The target was the Asp23/Gls24 family envelope stress response protein from Micromonospora luteifusca.

Target sequence: MTTRPVAGTSPGTNLATGSERHPPDAADVARIAVQAAGLVPGVSVVRPAAVRLDDRSVGLDLHLITWYGHSVPTIAETVRTVVADRVAATTGLSVAVVTVTVDDLLVPGVDVSAAPATVRPEDG

Starting minibinder sequence: DYEIIIAIYIERGGEIYPIFIRIRLRNLSEDLRRRILEQIIYDVREFRRDPDRIVYVYPYIVRRRP

Predicted starting complex, target first:
């Protein structure tokens, strides 16, 4: 189910140590991808990733919820890049594709006091 | 309520990278929904201006229920 090498969760600590028995499996890749995507500014929620492992190649499908006040396509592209880089660096796998879907957008001014983030230009 | 669906396909180096926007605008005033839609469209236009990417955009809005 979950592959949990006891050796730390940081990429540096995770060098090949937990891979002795098997290379990172789909669950490992998914966990790394979700963690990396969650670090991107503007991302509120990252849903579980769908992972397709091939020989030494990975395909990923990610679903996000983002905060209003950030460029949605830019967040999505940043997530694609960060996730591809982090998965490749952590696992050694070639990341062939990362598909990003933004499933929803949270509006800070609706649910909480206005976020300290930027208010978009608006002219009606 | 509205649902905004935008499929963005980015072609770079012979590879295609889809980005999907699928946002429900529930419990929002009509004015705020319009502003959010306009902002998303603006952000997509700015995203398309990058000369290193070819972007295909398929926007469409589904009104669910008043």
């Amino acid at each position: 189910m979950t592959t949990r090498p006891v050796a730390g969760t940081s990429p540096g600590t995770n060098l090949a140590t937990g891979s002795e028995r098997h290379p990172p499996d789909a669950a490992d890749v998914a966990r790394i991808a979700v963690q990396a995507a969650g670090l991107v500014p503007g991302v509120s929620v990252v849903r579980p990733a769908a992972v397709r492992l091939d020989d030494r190649s990975v395909g990923l499908d990610l679903h996000l919820i983002t905060w209003y006040g950030h460029s949605v396509p830019t967040i999505a592209e940043t997530v694609r890049t960060v996730v591809a880089d982090r998965v490749a660096a952590t696992t050694g796998l070639s990341v062939a594709v990362v598909t990003v879907t933004v499933d929803d957008l949270l509006v800070p001014g609706v649910d909480v006091s206005a976020a300290p983030a930027t208010v978009r230009p608006e002219d009606g | 309520d509205y649902e905004i669906i935008i499929a963005i396909y980015i072609e770079r180096g012979g590879e295609i990278y889809p980005i999907f926007i699928r946002i429900r605008l529930r419990n929002l005033s009509e004015d705020l929904r319009r502003r959010i839609l306009e902002q998303i469209i603006y952000d997509v236009r700015e995203f398309r201006r990058d000369p290193d990417r070819i972007v295909y955009v398929y926007p469409y809005i589904v009104r669910r229920r008043p």

Every structure and every effect on binding described here came from computation, not from an experiment.

Making F47W in the starting binder lowered predicted binding. F47, on the binder's helix, lay against the target's P73, T74 and E77. Tryptophan kept those neighbors and added a hydrogen bond to T74, so the contacts did not explain the loss, though the larger ring may have fitted less comfortably.

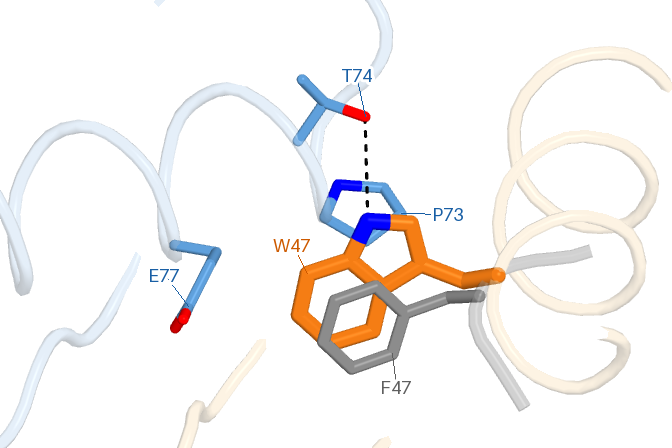
F47W beside target P73, T74 and E77, with the old side chain in gray, the new one in orange and target residues in blue. In every panel, a dashed line is a polar contact in that particular model; some don't hold up in repeat predictions, and the text doesn't count them.

Swapping in I19T+F47S gave a far weaker predicted binder. I19, on the binder's second strand, had rested on target A76, close to the patch covered by F47, and the double mutant could not be placed on the target reliably. Small polar side chains probably left this patch poorly covered, but the blame could not be divided between them.

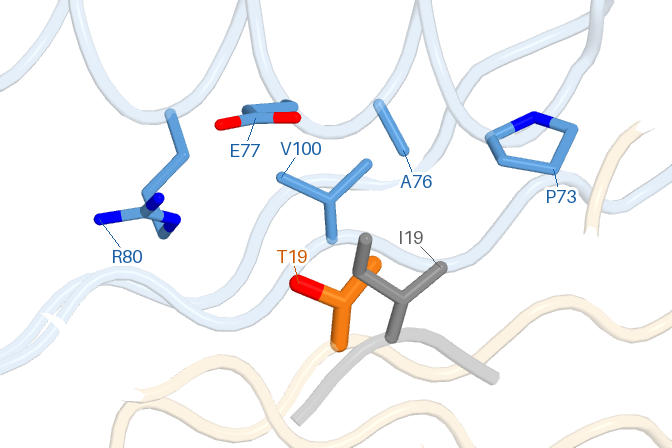
I19T with target P73, A76, E77, R80 and V100.

R12K was favorable for computed binding, and this variant became the parent. On the binder's first strand, both arginine and lysine formed a salt bridge with target E77 while sitting near the positively charged target R80. With the contacts unchanged, one possibility is that lysine's smaller charged group was easier to accommodate there.

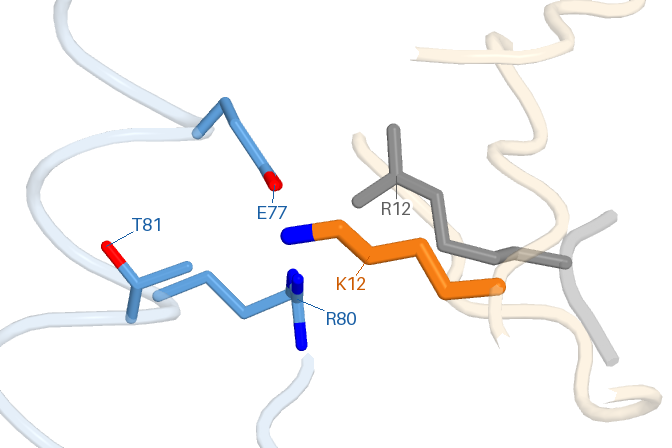
R12K near target E77, R80 and T81.

The modelled grip of the Y17R variant loosened sharply. Y17, on the second strand, had leaned against target R80. Arginine still touched it but brought positive charges together, a likely source of repulsion. Binder I40 also lost contact with target L105.

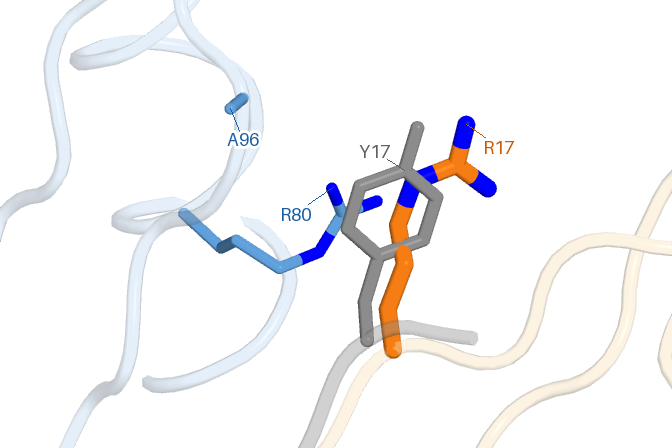
Y17R alongside target R80 and A96.

With I40Y, predicted binding went down. The helix's isoleucine had nestled against target L105, whereas tyrosine only grazed target P73. Binder Y17 gained hydrogen bonds to target E77 and R80, but binder I19, I23 and V44 all lost contacts, suggesting that the bulky ring shifted how the binder sat.

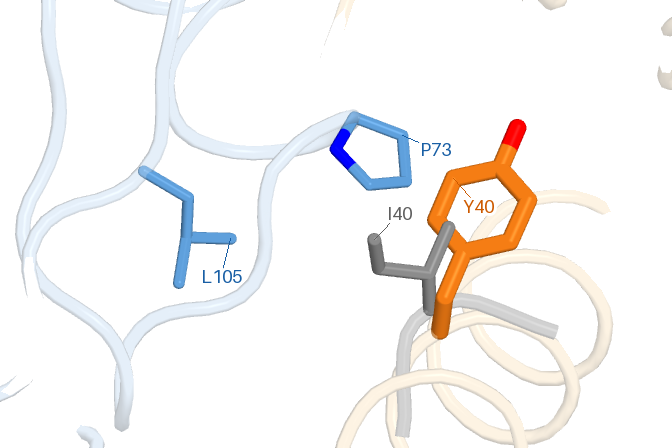
I40Y with target P73 and L105.

Swapping in F20M left the binder weaker in the prediction. F20 joined the second strand to a target strand through backbone hydrogen bonds with V100 and V102, while its ring covered target T99 and T101. Methionine preserved the pairing and the T101 contact but gave up T99, perhaps for lack of a broad, flat face. Binder I23 also came away from target D104.

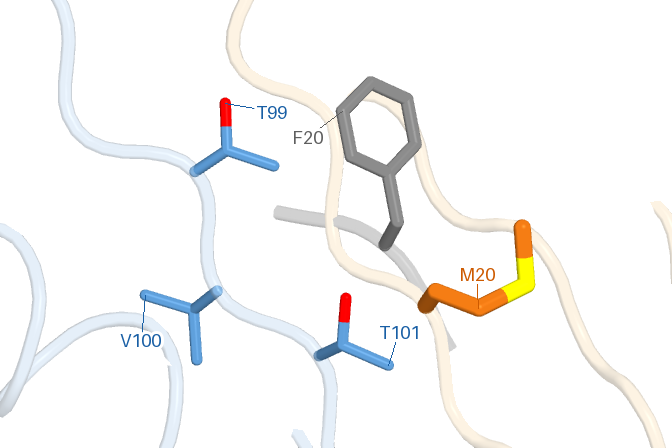
F20M next to target T99, V100 and T101.

I19Y was strongly unfavorable for predicted binding. In the parent, I19 touched target A76 and E77. Tyrosine kept both, reached target R80 and hydrogen bonded to E77 and R80. However, binder K12 lost its salt bridge to E77, and binder I23 left target D104. The larger side chain may have crowded out interactions worth more than those it added.

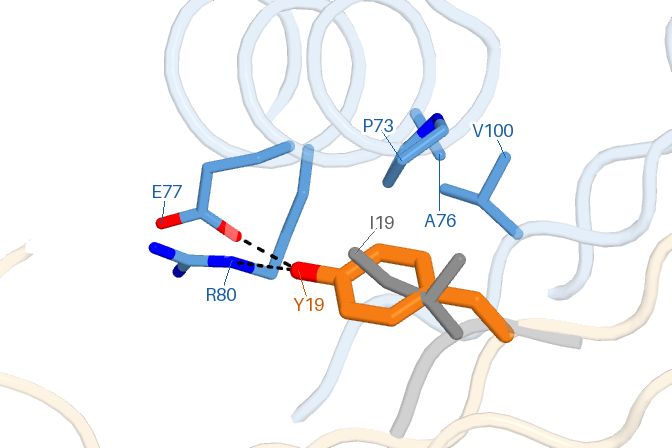
I19Y among target P73, A76, E77, R80 and V100.

The computed grip of the D43Y variant neither tightened nor loosened, so the parent stayed. D43, on the helix, had sat against target S71 and P73. Tyrosine instead lay along target G69, H70 and S71 and hydrogen bonded to the G69 backbone. Gains elsewhere, including a salt bridge from binder E15 to target R80, may have been offset by losses such as binder L28's contact with target V110.

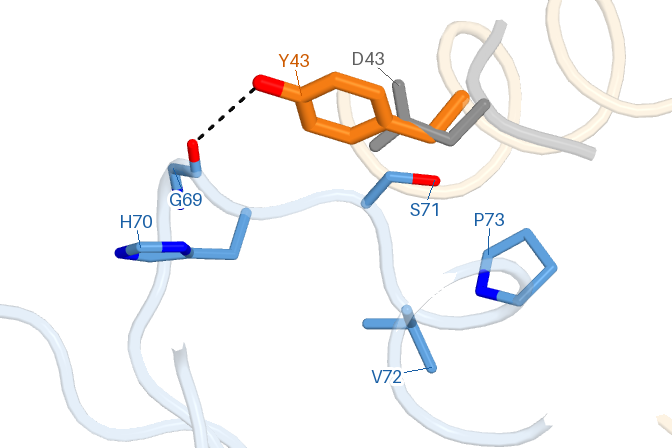
D43Y beside the target stretch from G69 to P73.

Making Y17M reduced predicted binding. Methionine still touched target R80, but the surrounding charges changed partners. Binder R53 replaced K12 in bridging to target E77, and binder R22 paired with target D103 while approaching the like-charged target R47. The rigid tyrosine ring may have supported a better arrangement than a flexible chain could.

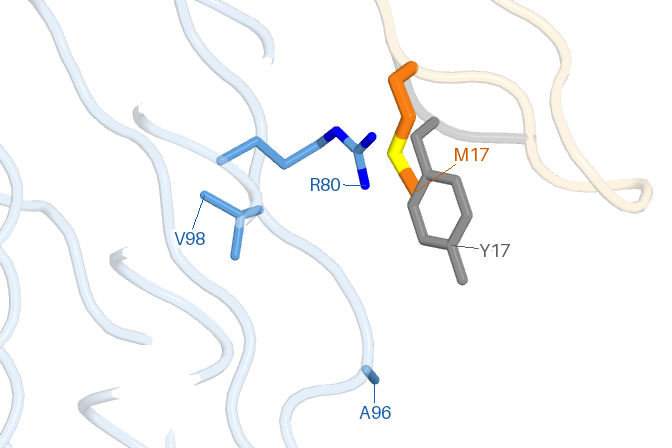
Y17M with target R80, A96 and V98.

With F20V swapped in, the binder was expected to be weaker. Like methionine, valine held the backbone pairing and touched target T101 but missed T99. Valine is well suited to strands, so the shared loss pointed to the reach of the phenylalanine ring as the useful feature.

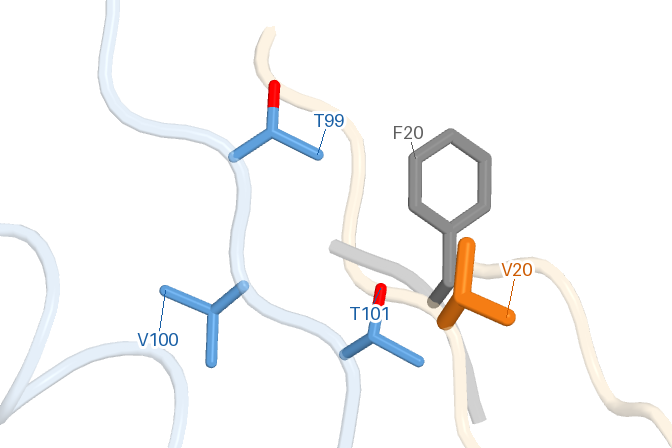
F20V beside target T99, V100 and T101.

I21F+R22E was highly unfavorable for modelled binding. On the second strand, phenylalanine extended position 21's contact from target V72 to P73 and V102 as well. Glutamate kept position 22's backbone bond to V102 and touched target T101, but placed a negative charge near target D103. Crowding, repulsion or both could have been responsible, since neither mutation was tried alone.

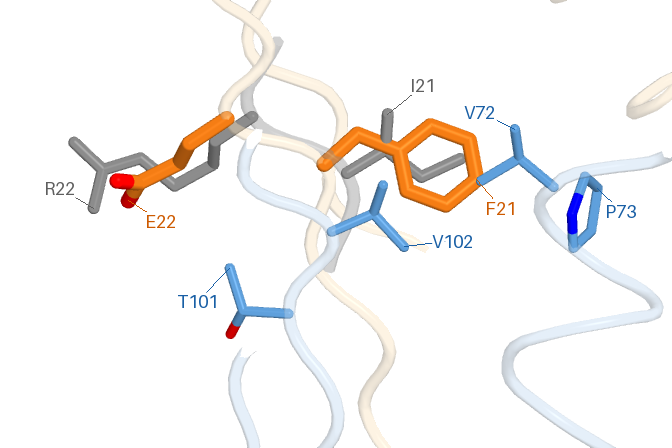
I21F+R22E with target V72, P73, T101 and V102.

The predicted grip of the K12D variant was about the same as the parent's, and lysine stayed. Reversing the charge reversed the relationships: aspartate formed a salt bridge with target R80 and sat near the like-charged target E77. Between these opposite charges, either sign apparently earned an attraction at the price of a repulsion.

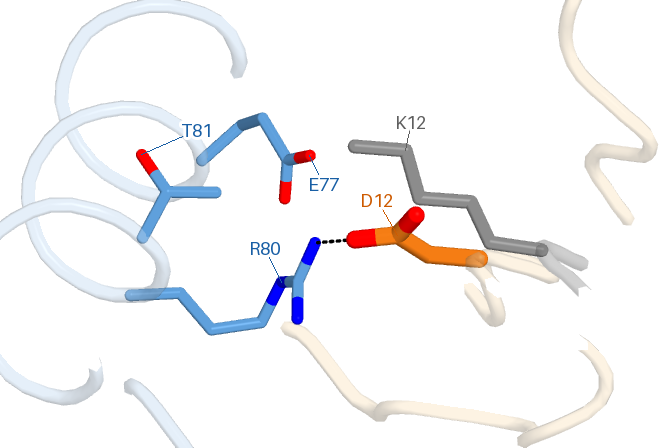
K12D near target E77, R80 and T81.

Making L28R+D43Q raised predicted binding, and both mutations passed into the parent. L28, in a binder loop, had touched target V110. Arginine instead formed salt bridges with target D104 and D111 and a hydrogen bond to the backbone of target L105. Glutamine at 43 retained the contacts with target S71 and P73 and added hydrogen bonds to the backbone of target H70 and V72.

Both changes made chemical sense, with a positive charge meeting an acidic loop and a neutral amide meeting available backbone groups, but neither could be credited separately. Elsewhere, binder Y17 and R53 engaged target E77, while binder I40 and V44 lost contact with target L105 and P73, respectively.

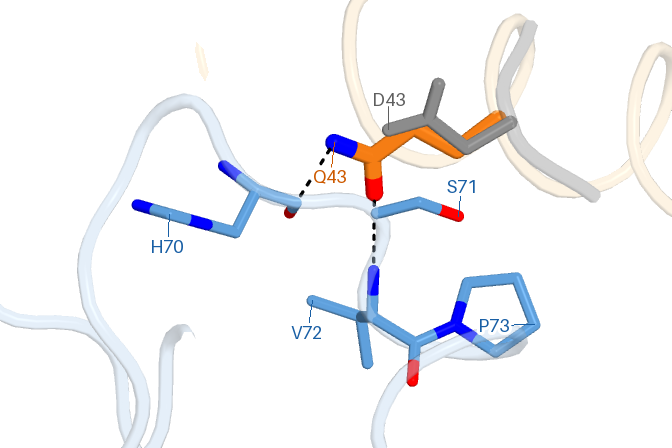
D43Q alongside target H70, S71, V72 and P73.

Swapping in I8L produced a stronger predicted binder, which became the parent. Isoleucine and leucine at this first-strand position both only brushed target P73, so the contacts offered no explanation. Leucine's different branching might have suited the binder's own packing.

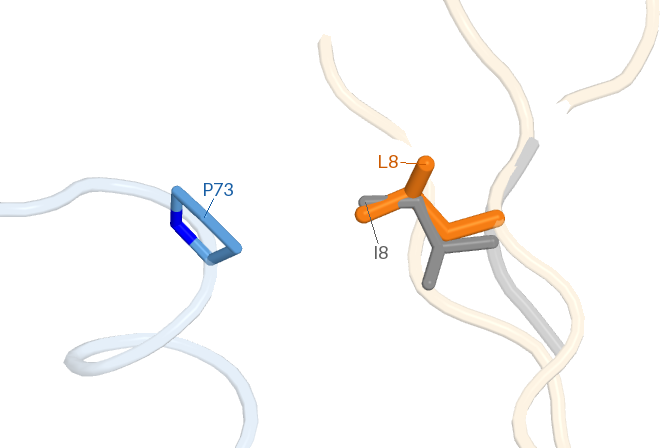
I8L near target P73.

I40Q was neutral for computed binding and was not kept. In this parent, I40 rested on target V72, whereas glutamine only skimmed V72 and L105. Binder L8 and I21 settled against target P73, and binder Q39 lost a hydrogen bond to the backbone of target G69. Set beside I40Y in an earlier parent, this suggested that the position tolerated polarity better than bulk.

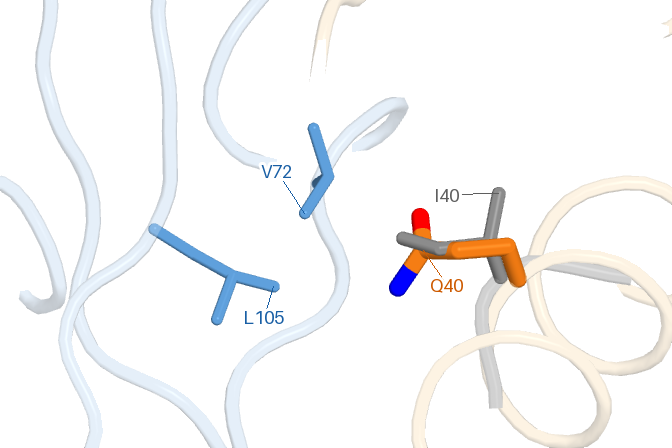
I40Q with target V72 and L105.

The modelled grip of the Y2W variant was essentially unchanged, and the parent stayed. Neither ring made lasting contact with the target from the start of the first strand, which probably explained the indifference, although binder I40 did lose contact with target V72.

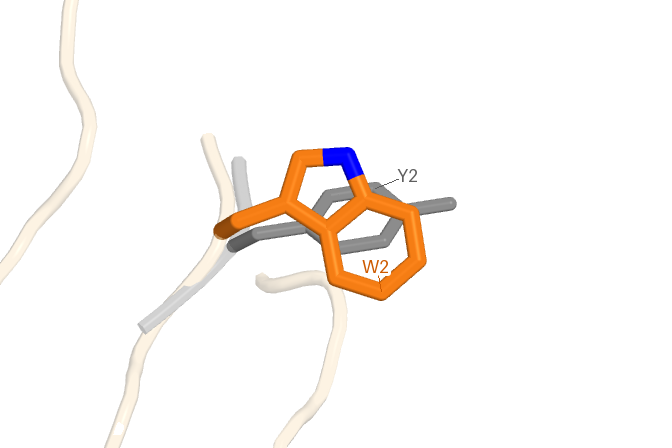
Y2W, with no target residue close enough to be drawn.

With R53N, predicted binding fell. Arginine had reached from a binder loop to form a salt bridge with target E77, while the shorter, uncharged asparagine found no stable partner on the target. The salt bridge from binder E15 to target R80 and the hydrogen bond from binder Y17 to E77 also vanished, suggesting that R53 supported a wider polar network.

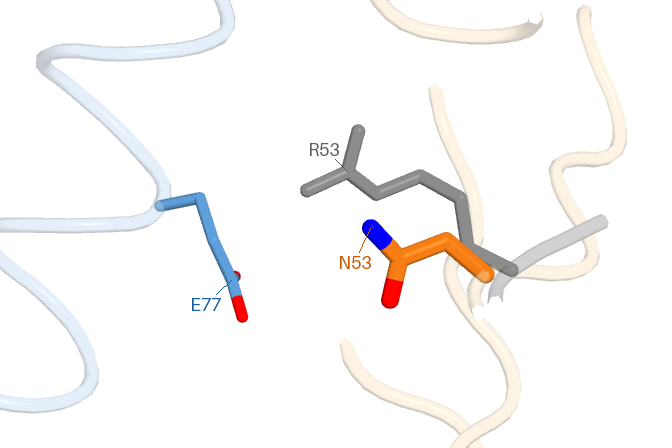
R53N near target E77.

Swapping in Y17D left a far weaker binder in the prediction. Tyrosine had lain against target R80 and hydrogen bonded to target E77. Aspartate stayed against R80 and formed a salt bridge with it, but the E77 bond disappeared, as did binder E15's own bridge to R80. Together with Y17R and Y17M, this implied that the site preferred a neutral aromatic ring, even over a complementary charge.

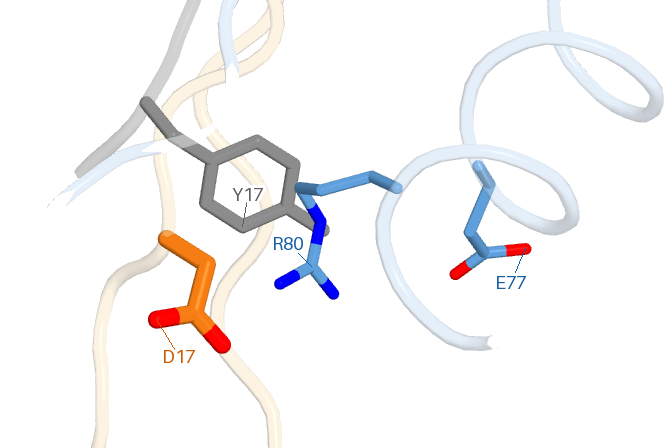
Y17D beside target E77 and R80.

The best design overall was I8L+R12K+L28R+D43Q. It was predicted to bind far better than the starting minibinder, and its interface was modelled with confidence.

Final sequence: DYEIIIALYIEKGGEIYPIFIRIRLRNRSEDLRRRILEQIIYQVREFRRDPDRIVYVYPYIVRRRP

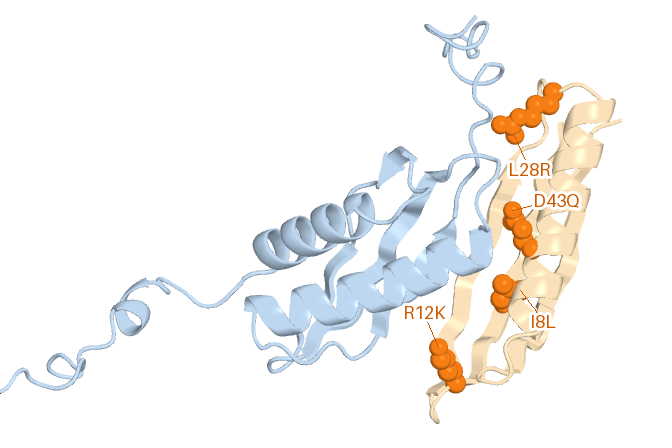
The whole final complex, with the target in pale blue, the binder in pale orange and the side chains that differ from the start as orange spheres.

For this target, the predictions favored a binder strand paired through the backbone of positions 20 and 22 with target V100 and V102. Along that strand, they preferred tyrosine at 17 against target R80, a medium-sized hydrophobic residue at 19 on target A76, and phenylalanine at 20 spanning target T99 and T101. On the helix, they favored phenylalanine at 47 over target P73, T74 and E77.

Around this core, the predictions rewarded lysine at 12 and arginine at 53 facing target E77, although aspartate did about as well at 12. They also favored the combination of arginine at 28 for target D104 and D111 with glutamine at 43 for the target backbone at H70 and V72, as well as leucine at 8, for less obvious reasons. They argued against a charge of either sign at 17, loss of the ring at 20, bulkier aromatics at 19, 40 or 47, and the pairs I19T+F47S and I21F+R22E. An added hydrogen bond or salt bridge did not guarantee better predicted binding, especially when an existing one disappeared in the exchange.